Student: What surface of the target, a host attachment protein from Bacteroidota, does this nanobody cover?

The target sequence is: MRKNIGIWIDTKQAFIIKVTNNNHSIKKIESNIETRERVPGESKKYGRFGGQYMTFEKNKLNRRNIQTKKFFKQLLKEIINCDNVVLFGPSKMKKLFKKEIKSNMLVKDKLIGVYKSELLTENQLIAWVKDFYNKTTL

The starting nanobody is: EVQLVESGGGLVQPGRSLTLSCAASGFRSGRNYVGWYRQAPGKQRELVAAISFQKIYYADSVKGRFTISRDNAKNSIYLQMNSLRPEDTALYYCAAGVDPDPDDLYWGQGTQVTVSS

The two are predicted to dock like this:
Amino acid sequence: MRKNIGIWIDTKQAFIIKVTNNNHSIKKIESNIETRERVPGESKKYGRFGGQYMTFEKNKLNRRNIQTKKFFKQLLKEIINCDNVVLFGPSKMKKLFKKEIKSNMLVKDKLIGVYKSELLTENQLIAWVKDFYNKTTL
Amino acid sequence: EVQLVESGGGLVQPGRSLTLSCAASGFRSGRNYVGWYRQAPGKQRELVAAISFQKIYYADSVKGRFTISRDNAKNSIYLQMNSLRPEDTALYYCAAGVDPDPDDLYWGQGTQVTVSS
């Protein structure tokens, strides 16, 4: 019996789809990564001191990096006990998470595919993952 | 440790057939990108055929003559090469990974195919 997982991932969220035999489940995990553009005027609050502007932008990058690492840590917990993982999604986030998986000795060998996919309905996400594992196991 | 070992190369006359095999070891079954690449003397390595979840790909120069297949039970990847031409002469490499990014592929050492009379 294989514990097969598909993860649809973008910057805002991930859907964890687990399939075994004829059973399935789906779970949503929010990334909580700050994604809005710089608000006009935020950097100008510090324009008198150019170094303060750079510190503000640097602090935004640091927050996003911390949020991203926290998000990936949650996702890694979901895959530690599985046999196989496939990643799909529309953005560079799947590539970033691929790197995270490959750098982790406990999970690096579980990743078996990375694919582009726009957001789908929950039923379509489940169908996509079932179709992937049906074709892969053949 | 991941290993890919190609076999089945050799010297053949034009119009003949060869089957290349790639035995994979040290990685989980079901890796969903597999491909055959080739490199002729003085040329860049080029993709010949690949299998992914959604598509089988063939280079235009081999369509209708070459067939890629895989046997997950034997953890093996095959390239059936029919109607071989002198321009098919190259070192043939098996590759596998999670996607076709060359930096993330595992590569074999290659097997030589030479087509000449």

Tutor: It covers an exposed strand and the loop leading into it, flanked by lysines on one helix and aromatic residues on another. Numbering runs sequentially along each chain, with no antibody scheme. All structures and effects here are computed predictions, plausible but unconfirmed by measurement.

Student: Do Ser52Ile and Phe53Gln reduce the binder's predicted affinity?

Tutor: Yes, sharply. In CDR2, Ser52 only grazes target Tyr115, but Phe53 rests against the target's Tyr115, Trp128, Asp131, Phe132 and Lys135. The variant has no reliable pose. Polar glutamine probably cannot replace a ring on this aromatic patch, though Ile52 may contribute.

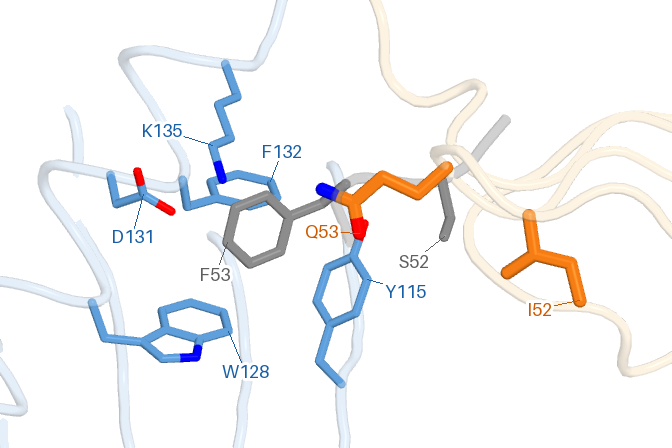
Phe53Gln and Ser52Ile near target Tyr115, Trp128 and Phe132, with old side chains gray, new ones orange and target residues blue. Only one of the repeated predictions is pictured each time, with dashes for its possible hydrogen bonds; the text counts only contacts that most of the models share.

Student: Is the Arg28Tyr, Asp101Tyr variant a weaker or stronger partner?

Tutor: Much weaker, by prediction. Arg28 in CDR1 hydrogen-bonds to target Asn84 and the backbones of Asp83 and Asp109, while Asp101 in CDR3 brushes target Lys98. The tyrosines cannot be placed with confidence, so either could be responsible.

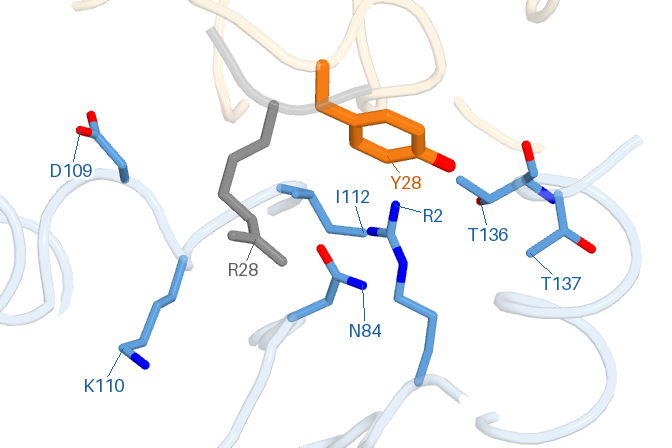
Arg28Tyr overlaid on the parent's pose, near target Arg2, Asn84 and Asp109.

Student: Would Ser29Trp with Asp99Trp bind better or worse than the parent, our best design so far?

Tutor: Far worse, as modelled. Ser29 lies lightly against target Asn84 and Ile112, and Asp99 forms a salt bridge with target Lys98 and touches Val114. No dependable complex emerges, perhaps because that charge pair is lost and the tryptophans lack room.

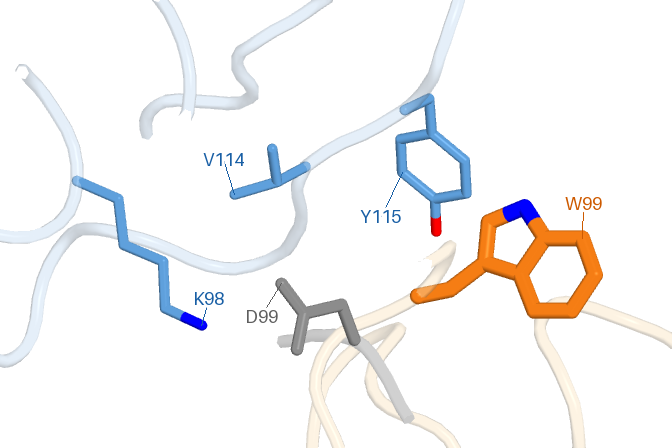
Asp99Trp beside target Lys98, Val114 and Tyr115.

Student: Consider Arg28Asn with Ser29Asp. Does the pair raise, lower or preserve binding?

Tutor: It lowers predicted binding and leaves the pose uncertain. Asparagine may be too short to reach Arg28's partners, and CDR1 becomes more negative near target Asp109.

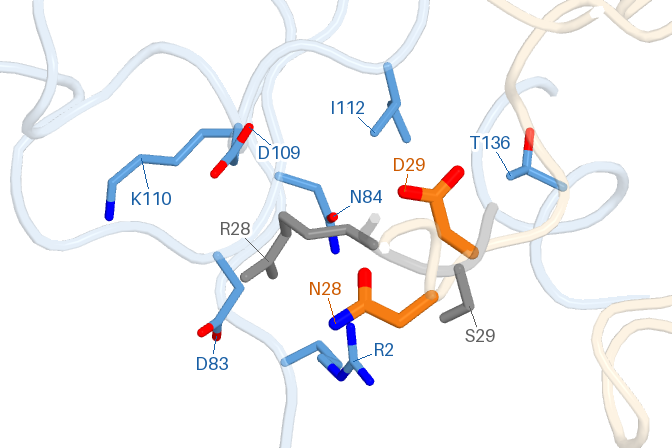
Arg28Asn and Ser29Asp overlaid on the parent's pose, near target Asp83, Asn84 and Asp109.

Student: Do Ser29Glu and Arg31Met reduce affinity?

Tutor: Yes, the expected drop is large. Arg31 donates a hydrogen bond to the backbone of target Leu111, which methionine's side chain cannot do. The new contacts are unresolved, so the acid at 29 may matter too.

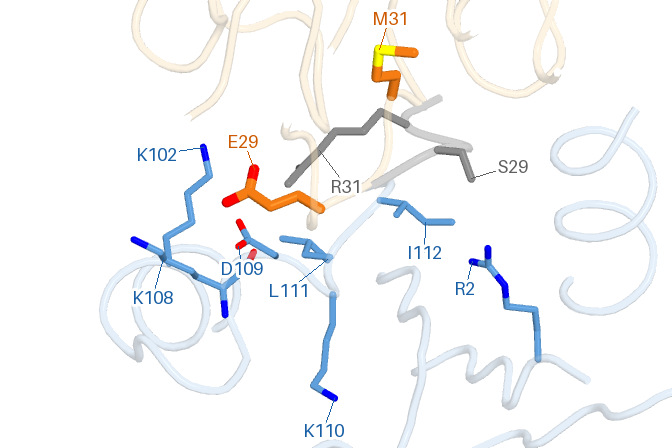
Ser29Glu and Arg31Met overlaid on the parent's pose, near target Asp109, Leu111 and Ile112.

Student: Is the Asn32Met, Val98Met variant weaker or stronger?

Tutor: Much weaker, the predictions suggest. Both binder positions pair backbone to backbone with the target, Asn32 with Ile112 and Val98 with Val114. Asn32 also meets target Phe132 and Thr136, while Val98 lies along target Leu111 through Val114. The variant finds no clear placement; long side chains may disturb this close approach.

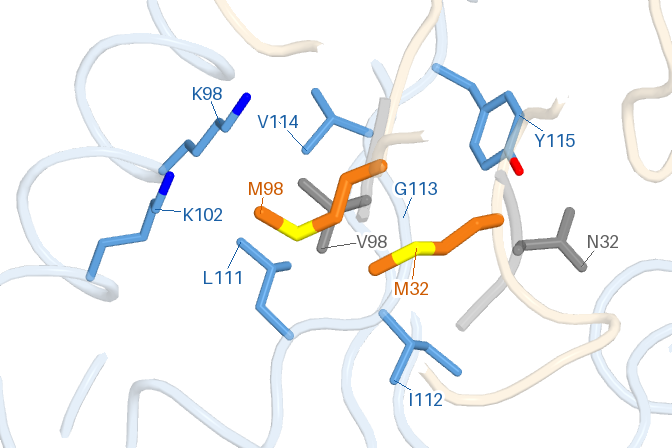
Val98Met and Asn32Met beside target Leu111 through Tyr115.

Student: Would Arg28Lys with Asn32Ser bind better or worse than the parent?

Tutor: Far better, as computed, and this variant becomes the parent. Ser32 keeps the backbone pairing with target Ile112 and the contact with Phe132. It gives up target Thr136 but adds hydrogen bonds to Tyr115 and the Ile112 backbone. Lys28 still leans on target Asp109, losing arginine's hydrogen bonds along with its closeness to the target's like-charged Arg2.

Elsewhere, Ser29 gains a hydrogen bond to target Asn84, and the Phe53 backbone gains one to target Tyr115. The smaller serine may let the loops settle closer, or reduced repulsion may help; the two effects cannot be separated.

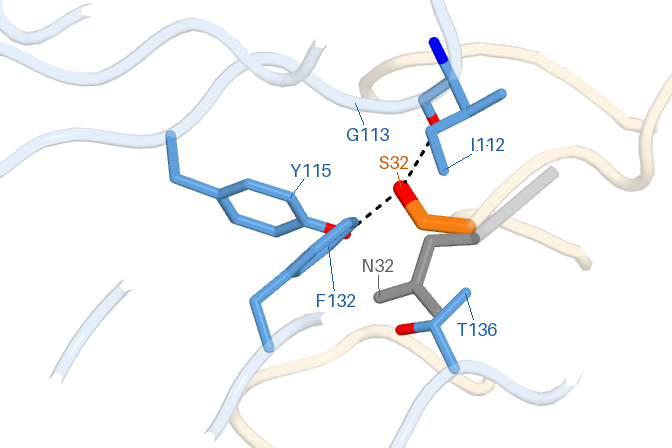
Asn32Ser among target Ile112, Tyr115, Phe132 and Thr136.

Student: Consider Tyr33Arg with Asp104Thr. What happens to binding?

Tutor: It is predicted to fall steeply, with no settled pose. Tyr33 only skims target Tyr115, but Asp104 forms salt bridges with target Lys98 and Lys102. Removing an acid while adding a base probably suits this lysine-bearing surface poorly.

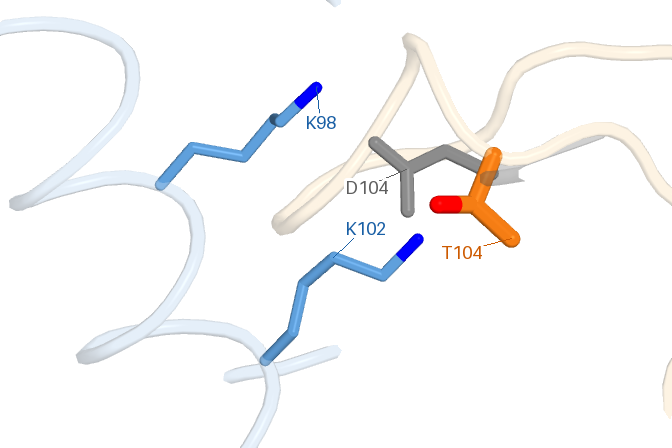
Asp104Thr overlaid on the parent's pose, near target Lys98 and Lys102.

Student: Do Ser29Val and Val98Trp reduce affinity?

Tutor: Yes, greatly, by prediction. Valine lacks the hydroxyl that Ser29 offers target Asn84, and tryptophan may be too large to lie against the strand. Without a trustworthy pose, both explanations remain inferences.

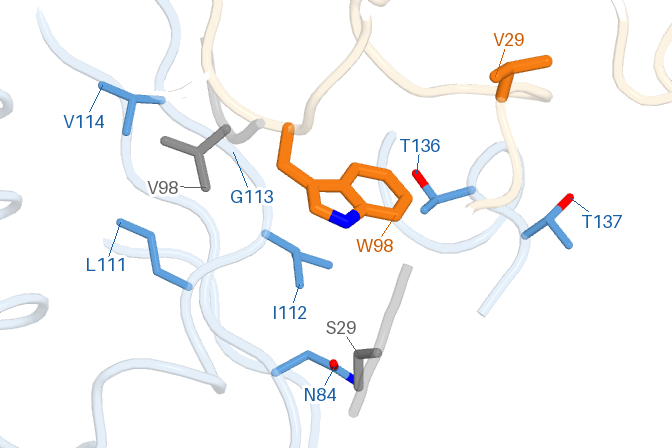
Val98Trp and Ser29Val near target Asn84 and Leu111 through Val114.

Student: Is the Val98Leu, Asp104Ile variant a weaker or stronger partner?

Tutor: Far weaker in the model, and its placement is unclear. Leucine stays hydrophobic but changes the shape facing the strand, while isoleucine cannot form Asp104's salt bridges. The lost charge might be enough, so leucine's own effect is unknown.

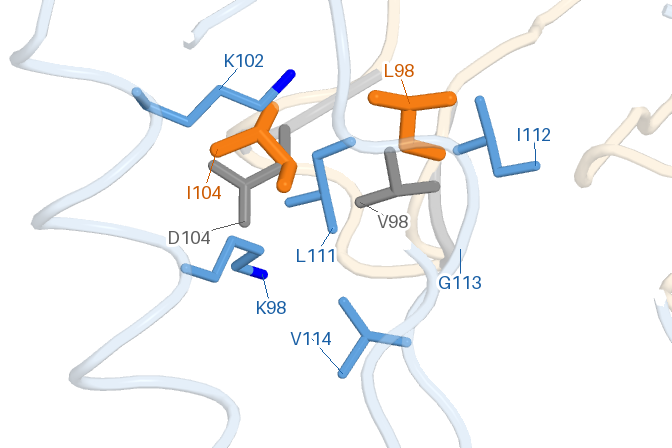
Val98Leu and Asp104Ile near target Lys98, Lys102 and Val114.

Student: Would Tyr33Val with Asp99Glu bind better or worse?

Tutor: Much worse is the prediction, with no firm pose. Glutamate keeps the charge that Asp99 presents to target Lys98, so the contacts offer no simple explanation. Its extra length may matter, or Tyr33 may support the binder's loops.

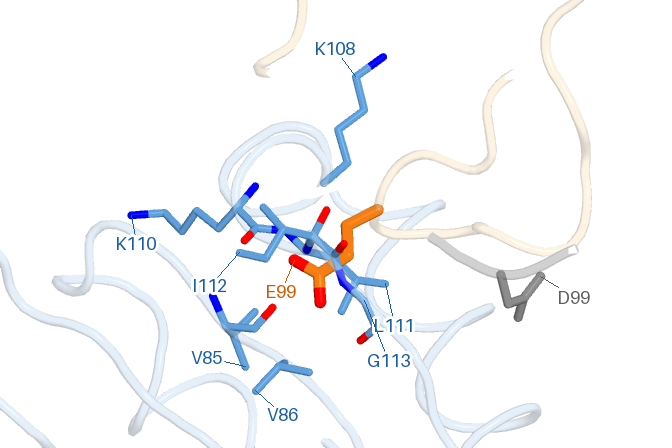
Asp99Glu overlaid on the parent's pose, with target Lys108, Lys110 and Leu111.

Student: Consider Lys28Thr with Ser32Asn. Is binding raised, lowered or preserved?

Tutor: Modelled binding is greatly lowered, and the new contacts are uncertain. Threonine may not reach target Asp109, and restoring asparagine probably forfeits serine's extra bonds to target Ile112 and Tyr115. That fits a preference for Ser32 without isolating it.

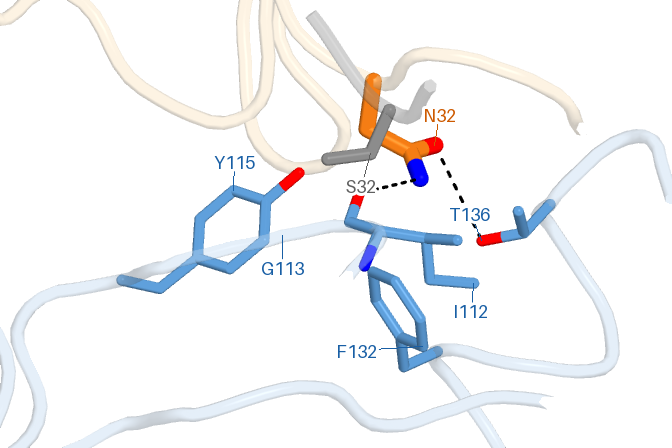
Ser32Asn among target Ile112, Tyr115 and Phe132.

Student: Do Ser52Tyr and Asp104Trp reduce affinity?

Tutor: Yes, predicted affinity drops heavily, and no convincing pose remains. Tryptophan cannot form salt bridges with the target lysines, and tyrosine may crowd target Tyr115, which Ser52 hardly reaches.

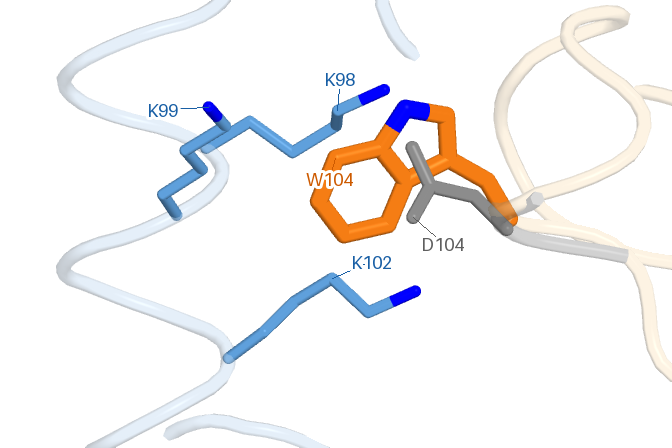
Asp104Trp overlaid on the parent's pose, near target Lys98, Lys99 and Lys102.

Student: Is the Val98Thr, Asp99Tyr variant weaker or stronger?

Tutor: It is expected to be far weaker. Threonine resembles valine in shape but brings a hydroxyl to a hydrophobic contact, and tyrosine removes a charge partner for target Lys98. With the pose undetermined, either could explain the loss.

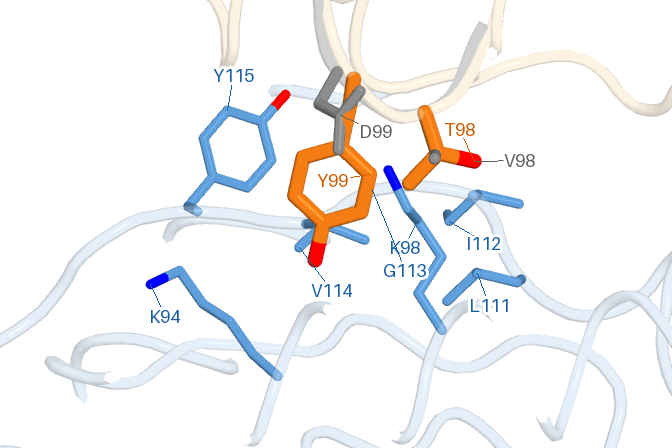
Val98Thr and Asp99Tyr overlaid on the parent's pose, near target Lys98, Ile112 and Val114.

Student: Would Gly30Val with Pro102Glu bind better or worse than the parent?

Tutor: Better, by prediction, and both substitutions carry forward. Gly30 scarcely meets target Ile112 and Leu138, whereas Val30 rests on target Thr136. Arg31 gains contact with target Ile112 and a hydrogen bond to the Asp109 backbone, and the binder's framework Asn72 bonds to the target's Thr136 backbone. Binder position 102 makes no steady contact before or after. Valine filling a gap is thus a plausible cause, though Glu102 could act through charge or loop shape.

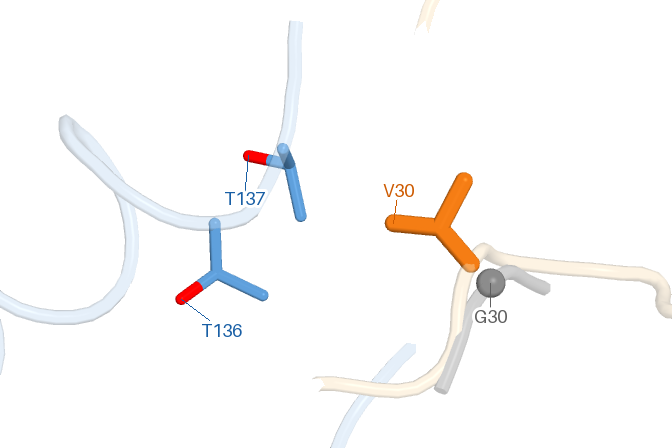
Gly30Val beside target Thr136 and Thr137.

Student: Consider Arg31Val with Lys55Gly. Does that raise, lower or preserve binding?

Tutor: It lowers computed binding a great deal. Val31 loses arginine's hydrogen bonds to the backbones of target Asp109 and Leu111 and only grazes Ile112. Val30 and Asn72 lose their contacts with target Thr136, and binder Val98 leaves target Lys98, although Gln54 now touches target Tyr115. Position 55 has no lasting contact either way, so losing Arg31 is the likelier cause, though glycine could loosen CDR2.

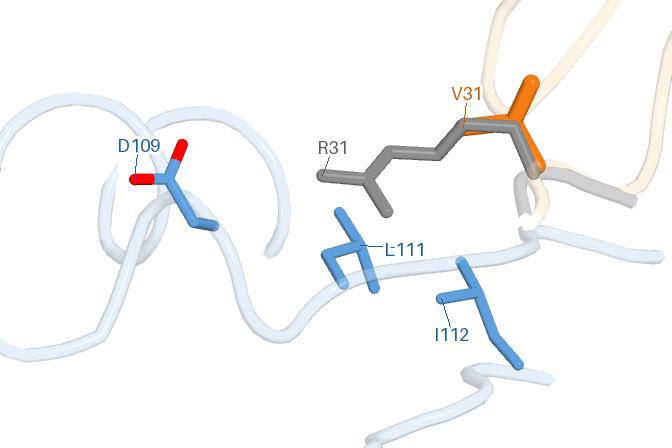
Arg31Val beside target Asp109, Leu111 and Ile112.

Student: Which design is best overall?

Tutor: The one carrying Arg28Lys, Gly30Val, Asn32Ser and Pro102Glu, predicted to bind far better than the start.

Its sequence is: EVQLVESGGGLVQPGRSLTLSCAASGFKSVRSYVGWYRQAPGKQRELVAAISFQKIYYADSVKGRFTISRDNAKNSIYLQMNSLRPEDTALYYCAAGVDPDEDDLYWGQGTQVTVSS

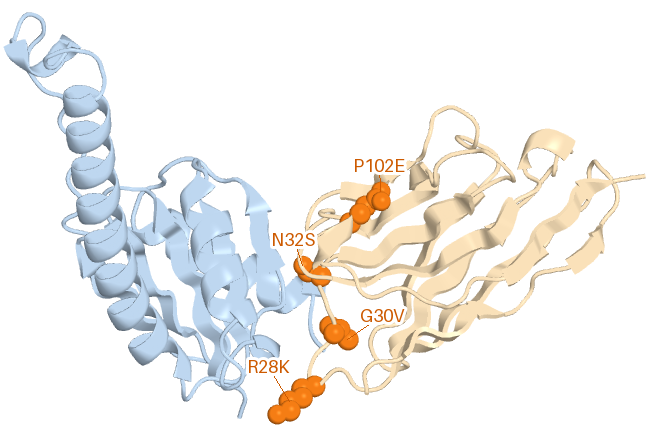
The whole final complex, with the target pale blue, the binder pale orange and side chains that differ from the start as orange spheres.

Student: What does this target want from a binder?

Tutor: The predictions favor compact residues along the exposed backbone: Ser32 hydrogen-bonding to target Ile112 and Tyr115, and Val98 pairing with target Val114. Around them, they favor aromatic Phe53 on the aromatic patch, long Arg31 reaching the target loop's backbone, and acidic Asp99, Asp101 and Asp104 around target Lys98. Lys28, a small polar Ser29 and a modestly hydrophobic Val30 complete the CDR1 contacts.

They disfavor removing the CDR3 acids, replacing Arg31, Phe53 or Val98, and enlarging positions 29, 32 or 52. Because every substitution comes paired with another, each single-position preference remains an inference.